Researcher: The site on Ner, the DNA-binding protein of the Mu-like prophage FluMu, mixes arginines and lysines with exposed greasy side chains. A partner has to cover the grease without burying charges unpaired. The starting design is a 90-residue helical minibinder.

Target: MTKQRTAKKTALKDWHRADIKAALEKAGWSLRRLAKHHGYSSPTTLTIPLMRPWPKGERIIASAIGRSPAEIWPSRYIEKYSDPIRIASEKALEQEAVCA

Starting binder: HSEAEIEKRFDEFINIFADGIGDENEKYKKAFEEKVKKLKLDSSYKKLEKFFKKYEKEDDEDDEEDDEKFLKEFDKLLEELYEEFKKQLQ

Co-folded model of the target and the binder:
């Protein structure tokens, strides 16, 4: 199941993870150094966006490369635009964070 | 209850978990734990926590072999969790 979804999304011009790592390296980062810079206790946390959608991690990596997340993973952001339920969920989580 | 809808909801569940283990702290973790209890996914949550603890103190430099190991193990774990998640939505 998961492998078929990944293969379909790769066909939508998402960057290959080797290219993402190379772009990070050119910008002076490793995934592990970037994760530690952002306070993650597990240095491998930022490998998650290389396999699955995770908008927060995608923003961190894309910012380090100097690109938008939609340039690196276009397939993930086309679905977000067409899915109002996902947008509402993200807003609800943001609202809860503010209320603290 | 289409397969595509279940997959989308599972992705949202994993995104919330990932947000909770990052530099966002107890607020997101508590919200996620409430959702875990309501969906009866306590076992899956424990497996995710153990998995990330296994990799908690790694080297500072990228290691292609370790990254591939992490991704392969995570992919297998997510397949297992997806089947459990699907059962809970039935």
């Amino acid at each position: 199941m998961t492998k078929q979804r990944t293969a379909k999304k790769t066909a939508l011009k998402d960057w290959h993870r080797a290219d993402i790592k190379a772009a990070l390296e050119k910008a002076g980062w490793s995934l592990r150094r970037l994760a530690k810079h952002h306070g993650y206790s597990s240095p491998t946390t930022l490998t998650i966006p290389l396999m699955r959608p995770w908008p927060k991690g995608e923003r961190i990596i894309a910012s380090a490369i100097g690109r938008s997340p939609a340039e690196i993973w276009p397939s993930r952001y086309i679905e977000k635009y067409s899915d109002p339920i996902r947008i509402a969920s993200e807003k609800a989580l943001e609202q809860e964070a503010v209320c603290a | 209850h289409s397969e595509a809808e279940i997959e989308k909801r599972f992705d949202e569940f994993i995104n919330i978990f990932a947000d909770g283990i990052g530099d966002e702290n107890e607020k997101y973790k508590k919200a996620f734990e409430e959702k875990v209890k309501k969906l009866k996914l306590d076992s899956s949550y424990k497996k995710l926590e153990k998995f990330f603890k296994k990799y908690e103190k790694e080297d500072d430099e990228d290691d292609e072999e370790d990254d591939e190991k992490f991704l392969k193990e995570f992919d297998k774990l997510l397949e297992e969790l997806y089947e459990e998640f699907k059962k809970q939505l039935q």

Modeller: Everything said here about structure and binding comes from computed predictions, not measurements. At the start, an acidic binder loop faces target R32 and K36, binder helix 4 lies over target T47, I48 and M51, and helix 1 reaches target R52 and W54. Each variant is compared with the incumbent, the best design so far.

Researcher: Assume D62E is introduced. Is binding predicted to drop?

Modeller: No, it is predicted to stay level, and the incumbent stands. Binder loop residue D62 hydrogen-bonds to the backbone of target L31 and R32 and forms a salt bridge with R32. The longer glutamate trades these for a hydrogen bond to target S30. The contacts don't explain why that costs so little.

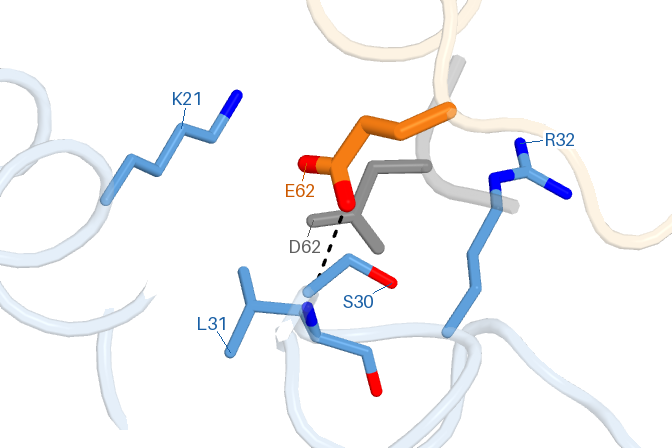
D62E beside target S30, L31 and R32, with the old side chain gray, the new one orange and target residues blue. These views use one predicted model apiece and draw its polar contacts as dashes; the text follows the consensus of the predictions, so the two can differ.

Researcher: Does D19E+D60E improve predicted affinity?

Modeller: No, predicted affinity is steady, so neither swap is kept. In binder helix 1, E19 retains the hydrogen bond to target W54 and adds a salt bridge to target K56. In the loop, E60 lets go of target S30 and K36. Gain and loss may cancel.

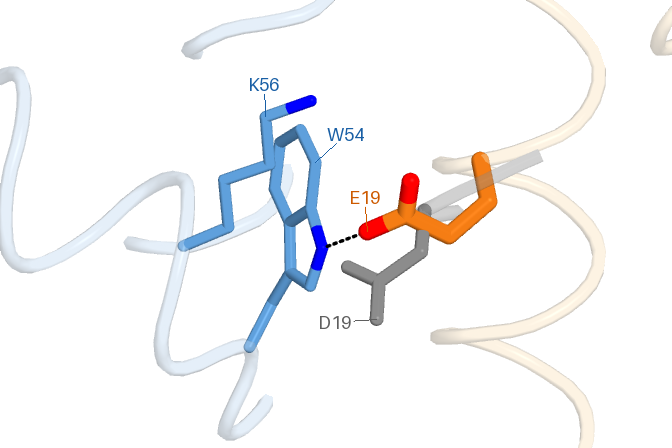
D19E with target W54 and K56.

Researcher: Is D19E+D60K+E61K a poorer binder than the incumbent in the model?

Modeller: No, it is predicted to be equivalent, and the incumbent remains. The binder settles differently: its K60 leaves target S30 and K36, its K61 only grazes target R32, and its E19 rests against target W54 without the hydrogen bond. Lysines near a basic surface might seem costly, but these loop acids appear dispensable here.

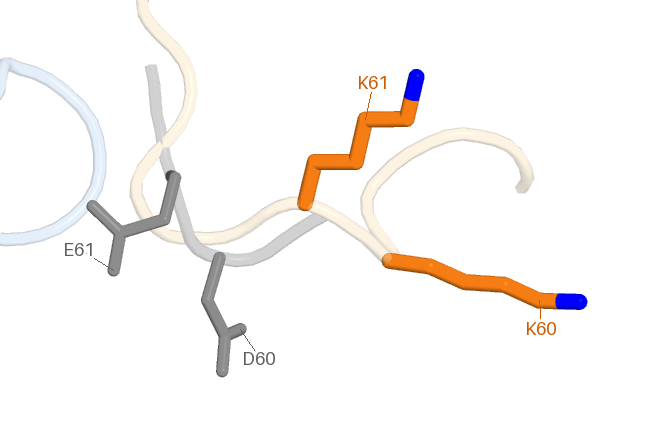
D60K and E61K, with the old binder overlaid on the new pose and no target residue near enough to draw.

Researcher: True or false: D11S+E24P+E68M boosts predicted affinity.

Modeller: True, predicted affinity goes up, and this becomes the incumbent. Binder S11 replaces a salt bridge to target R52 with a hydrogen bond. In helix 4, M68 lies against target R17 instead of pairing with its charge, while binder E64 picks up salt bridges to target R17 and K21. Position 24 makes no lasting contact either way, though proline may stiffen its loop. No swap can be credited alone.

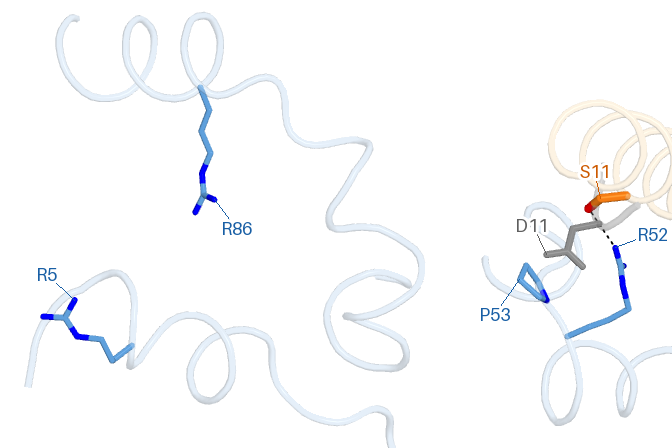
D11S near target R52, P53 and R86.

Researcher: Is I21L expected to keep, gain or lose binding?

Modeller: It is likely to keep it, and the incumbent is unchanged. Either side chain at this helix 1 position leans on target Y40, so branching seems to matter little. Binder F52 loses contact with target S42 and T45 at no evident cost.

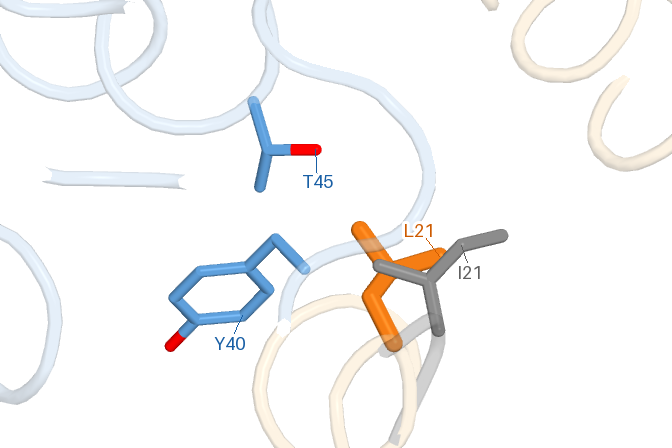
I21L with target Y40 and T45, the old binder overlaid on the new pose.

Researcher: Does Y55F+F70I+F74H make the binder stick better in the prediction?

Modeller: No, predicted binding is far worse, and the variant is dropped. It has no reliable placement, so only the old contacts can be read. Binder Y55 touches target T44, while F70 and F74 in helix 4 cover target T44, T47, I48 and M51. A smaller isoleucine and a polar histidine plausibly cover that patch poorly.

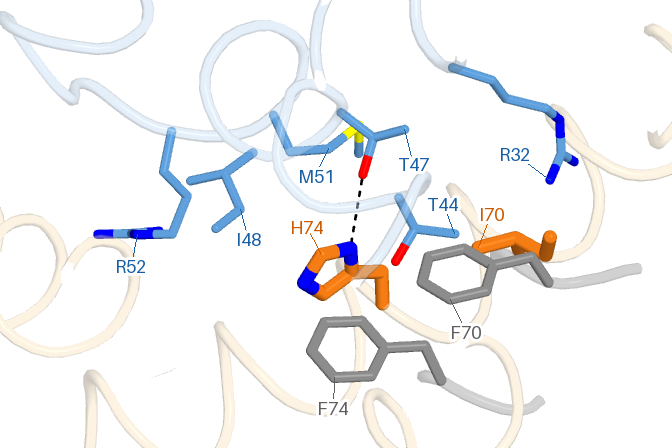
F74H and F70I facing target T44, T47, I48 and M51.

Researcher: Suppose E61T+D62A+D67I goes in. Is binding predicted to fall?

Modeller: Yes, it is predicted to fall sharply, with no trustworthy docking, so the incumbent stays. Binder E61 pairs with target R33, D62 with target R32, and D67 with target K21 and R32. The variant neutralizes them all. Since altering 61 or 62 was tolerated earlier, the cause may be D67 or the combined loss of charge.

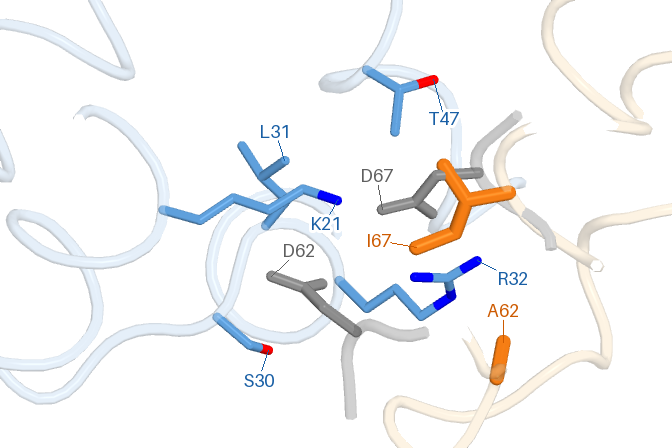
D62A and D67I overlaid on the earlier pose, near target K21, L31, R32 and T47.

Researcher: Does Y55F+E61L+F74M raise the computed affinity?

Modeller: No, computed affinity drops, and the swaps are discarded. Binder M74 only brushes the target surface, whereas the phenylalanine sits firmly on target I48 and M51. Binder L61 cannot pair with target R33, and F55 loosens from target T44. The binder moves, gaining greasy contacts along helix 1 but losing hydrogen bonds to target R52 and W54.

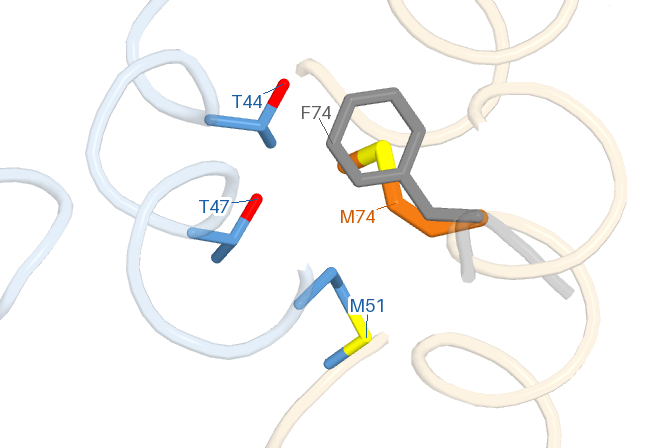
F74M with target T44, T47 and M51, the old binder overlaid on the new pose.

Researcher: Is G22T+E61Y+F74L predicted to be a poorer binder than the incumbent?

Modeller: Yes, it is predicted to be poorer and is set aside. Binder T22 gains contact with target Y40 and T45, but Y61 exchanges the salt bridge to target R33 for a backbone hydrogen bond to R32. Binder L74 holds target I48 and misses M51, hinting that a broad ring spans them best.

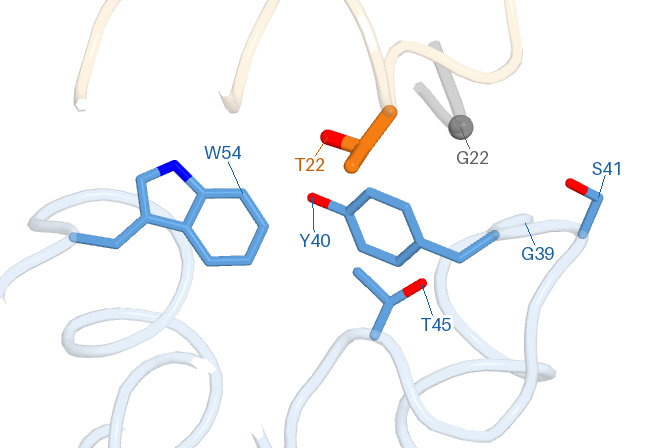
G22T among target Y40, S41 and T45.

Researcher: True or false: F70M+L71M increases modelled affinity.

Modeller: False; modelled affinity goes down, and the incumbent holds. Binder M70 keeps target T44 and T47 but loses I48. Binder M71 keeps target M51 but moves from T47 to R17. Both are still nonpolar, so shape probably matters as well as greasiness.

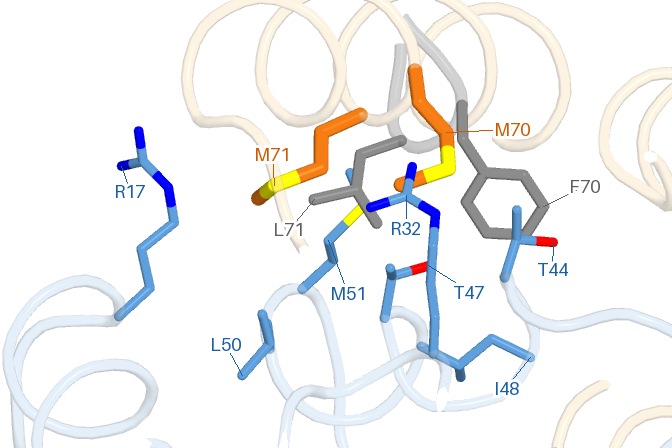
L71M and F70M with target R17, T44, T47, I48 and M51.

Researcher: Should D19E+E61A+F74D keep, gain or lose predicted binding?

Modeller: It is likely to lose a great deal, and it goes no further. No credible complex emerges. Binder D19 holds target W54 and K56, and E61 pairs with target R33, but both positions have tolerated change. That makes F74D the main suspect, since it would press a carboxylate against nonpolar target I48 and M51.

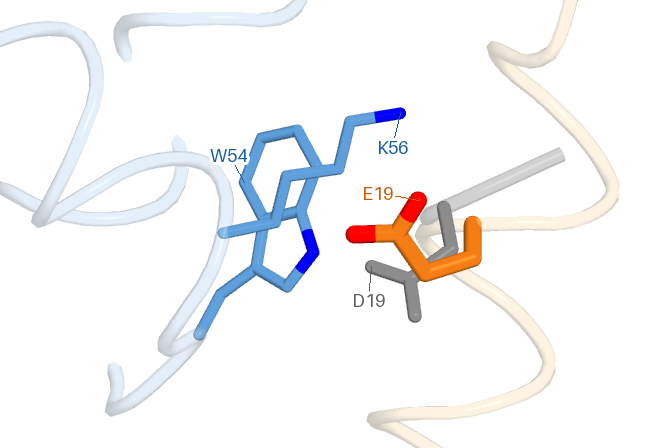
D19E overlaid on the earlier pose, beside target W54 and K56.

Researcher: Is A18L+Y28P+D66E predicted to make the binder hold on better?

Modeller: Yes, predicted binding improves, making this the incumbent. In helix 1, binder A18 touches target W54, and leucine extends to target I48 as well, plausibly filling space between them. Binder position 28 stays off the target and position 66 still skims target R32, while binder D23 gains a salt bridge to target K56. The leucine is an attractive explanation but is not tested alone.

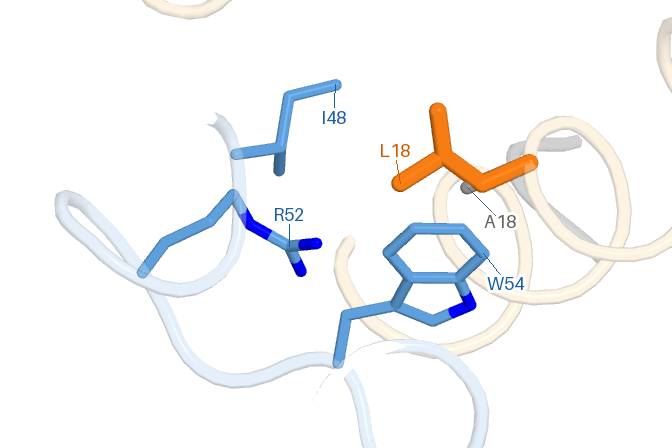
A18L with target I48, R52 and W54.

Researcher: Assume I14E+I21F+E58D is introduced. Is a drop in binding predicted?

Modeller: Yes, binding is predicted to drop, so the incumbent stays. Binder E14 forms a salt bridge with target R52 where isoleucine lay against it, yet neighboring binder N15 loses target R52 and W54. Binder F21 makes only glancing contact near target Y40. The shorter D58 keeps its salt bridge to target K36 but loses the backbone hydrogen bond. A new charge pair need not repay what it displaces.

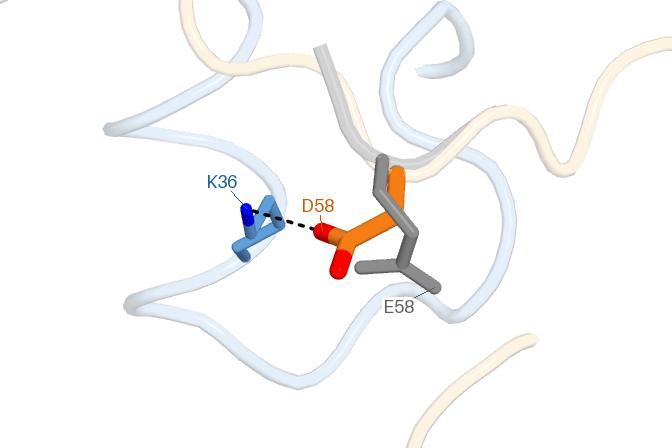
E58D with target K36.

Researcher: Does D19Y+Y55D+D62Q improve the affinity in the model?

Modeller: No, modelled affinity drops steeply, no dependable pose is found, and the variant is rejected. Tyrosine replaces binder D19, a compact hydrogen-bond partner for target W54. Glutamine removes the charge that binder D62 offers target R32, and an acid replaces binder Y55 near target S42, P43 and T44. Any of these could contribute.

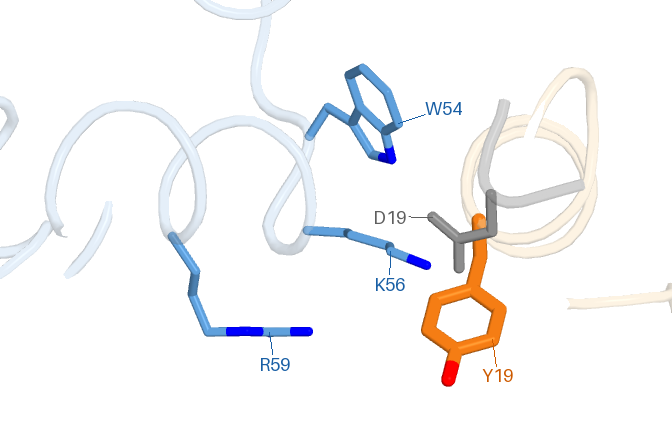
D19Y near target W54, K56 and R59.

Researcher: Is F52V+Y55W+F70V expected to bind more poorly than the incumbent?

Modeller: Yes, it is expected to be much poorer and is not kept. The binder repositions, and its W55 in helix 3 hydrogen-bonds to target S42 and T44 and reaches I48. But both valines fall out of contact, whereas binder F52 and F70 each meet target I48 and a nearby threonine. One larger ring apparently cannot make up for them.

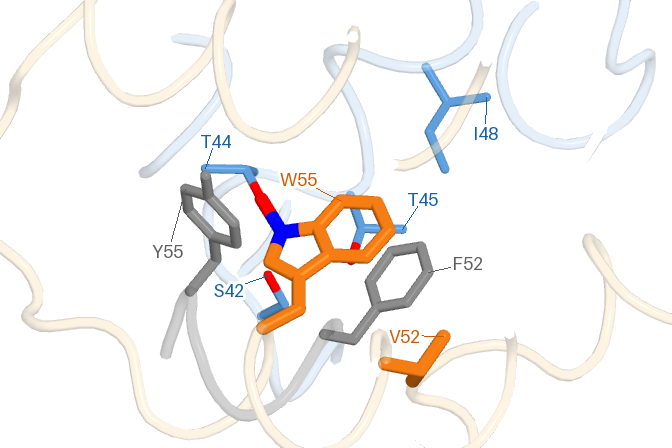
Y55W and F52V with target S42, T44, T45 and I48.

Researcher: True or false: D75A lifts the predicted affinity.

Modeller: True, predicted affinity rises, and this single swap joins the incumbent. Binder D75 in helix 4 sits against target M51, which alanine hardly reaches. Less contact does better, probably because a carboxylate no longer has to shed water beside a greasy side chain.

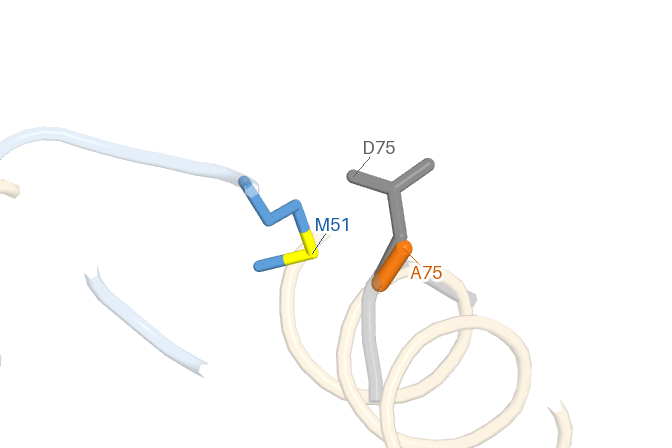
D75A with target M51.

Researcher: Is D19E+D67S+F70L expected to keep, gain or lose binding?

Modeller: It is likely to lose heavily, with no convincing placement, and the incumbent is retained. Serine removes the charge that binder D67 pairs with target R32, and leucine replaces the binder F70 ring over target T44 and I48. These seem likelier causes than D19E, beside target W54, which featured in earlier level results.

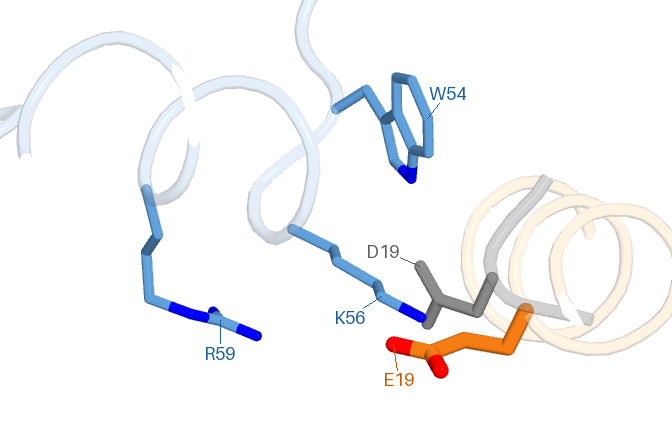
D19E overlaid on the earlier pose, near target W54, K56 and R59.

Researcher: Does D23G+E33D give better predicted binding?

Modeller: Yes, predicted binding improves, and both swaps are kept. Binder G23 touches the target only lightly, but its neighbors gain backbone hydrogen bonds, G22 to target Y40 and K56, and P24 to target K56. Glycine may let the loop bend into place. Binder position 33 in helix 2 stays off the target, though an indirect effect is possible.

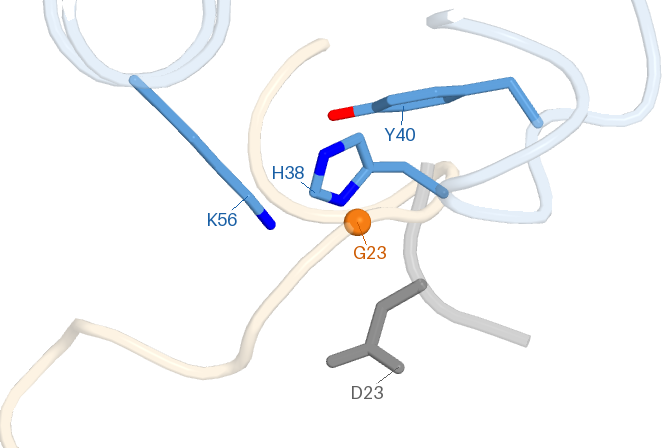
D23G with target H38, Y40 and K56.

Researcher: Which design comes out best overall?

Modeller: The one combining D11S+E24P+E68M, A18L+Y28P+D66E, D75A and D23G+E33D. It is predicted to bind far better than the start, with a confidently modelled interface.

Final binder: HSEAEIEKRFSEFINIFLDGIGGPNEKPKKAFDEKVKKLKLDSSYKKLEKFFKKYEKEDDEDDEEEDMKFLKEFAKLLEELYEEFKKQLQ

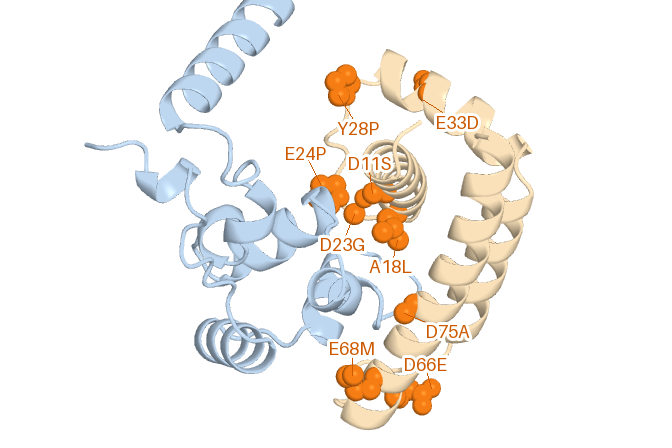
The final complex, with the target pale blue, the binder pale orange and side chains that differ from the start as orange spheres.

Researcher: What does this target want from a binder?

Modeller: The predictions favor a shaped, nonpolar cover over target I48, M51 and the nearby threonines: phenylalanines at binder 52, 70 and 74, and leucines at 18 and 71. Beside target M51, binder 75 does better as alanine than as aspartate.

Around that core they favor acids facing basic residues, with binder E58 and D67 at target R32 and binder E64 at target R17 and K21. Binder S11, N15 and D19 supply hydrogen bonds to target R52 and W54, and the glycine and proline loop at binder 22 to 24 fits against target Y40 and K56.

They disfavor shrinking the core rings, placing charge against the greasy patch, and removing the acid at binder 67 together with its neighbors. Most of that evidence comes from combined swaps, so it says more about regions than about single residues.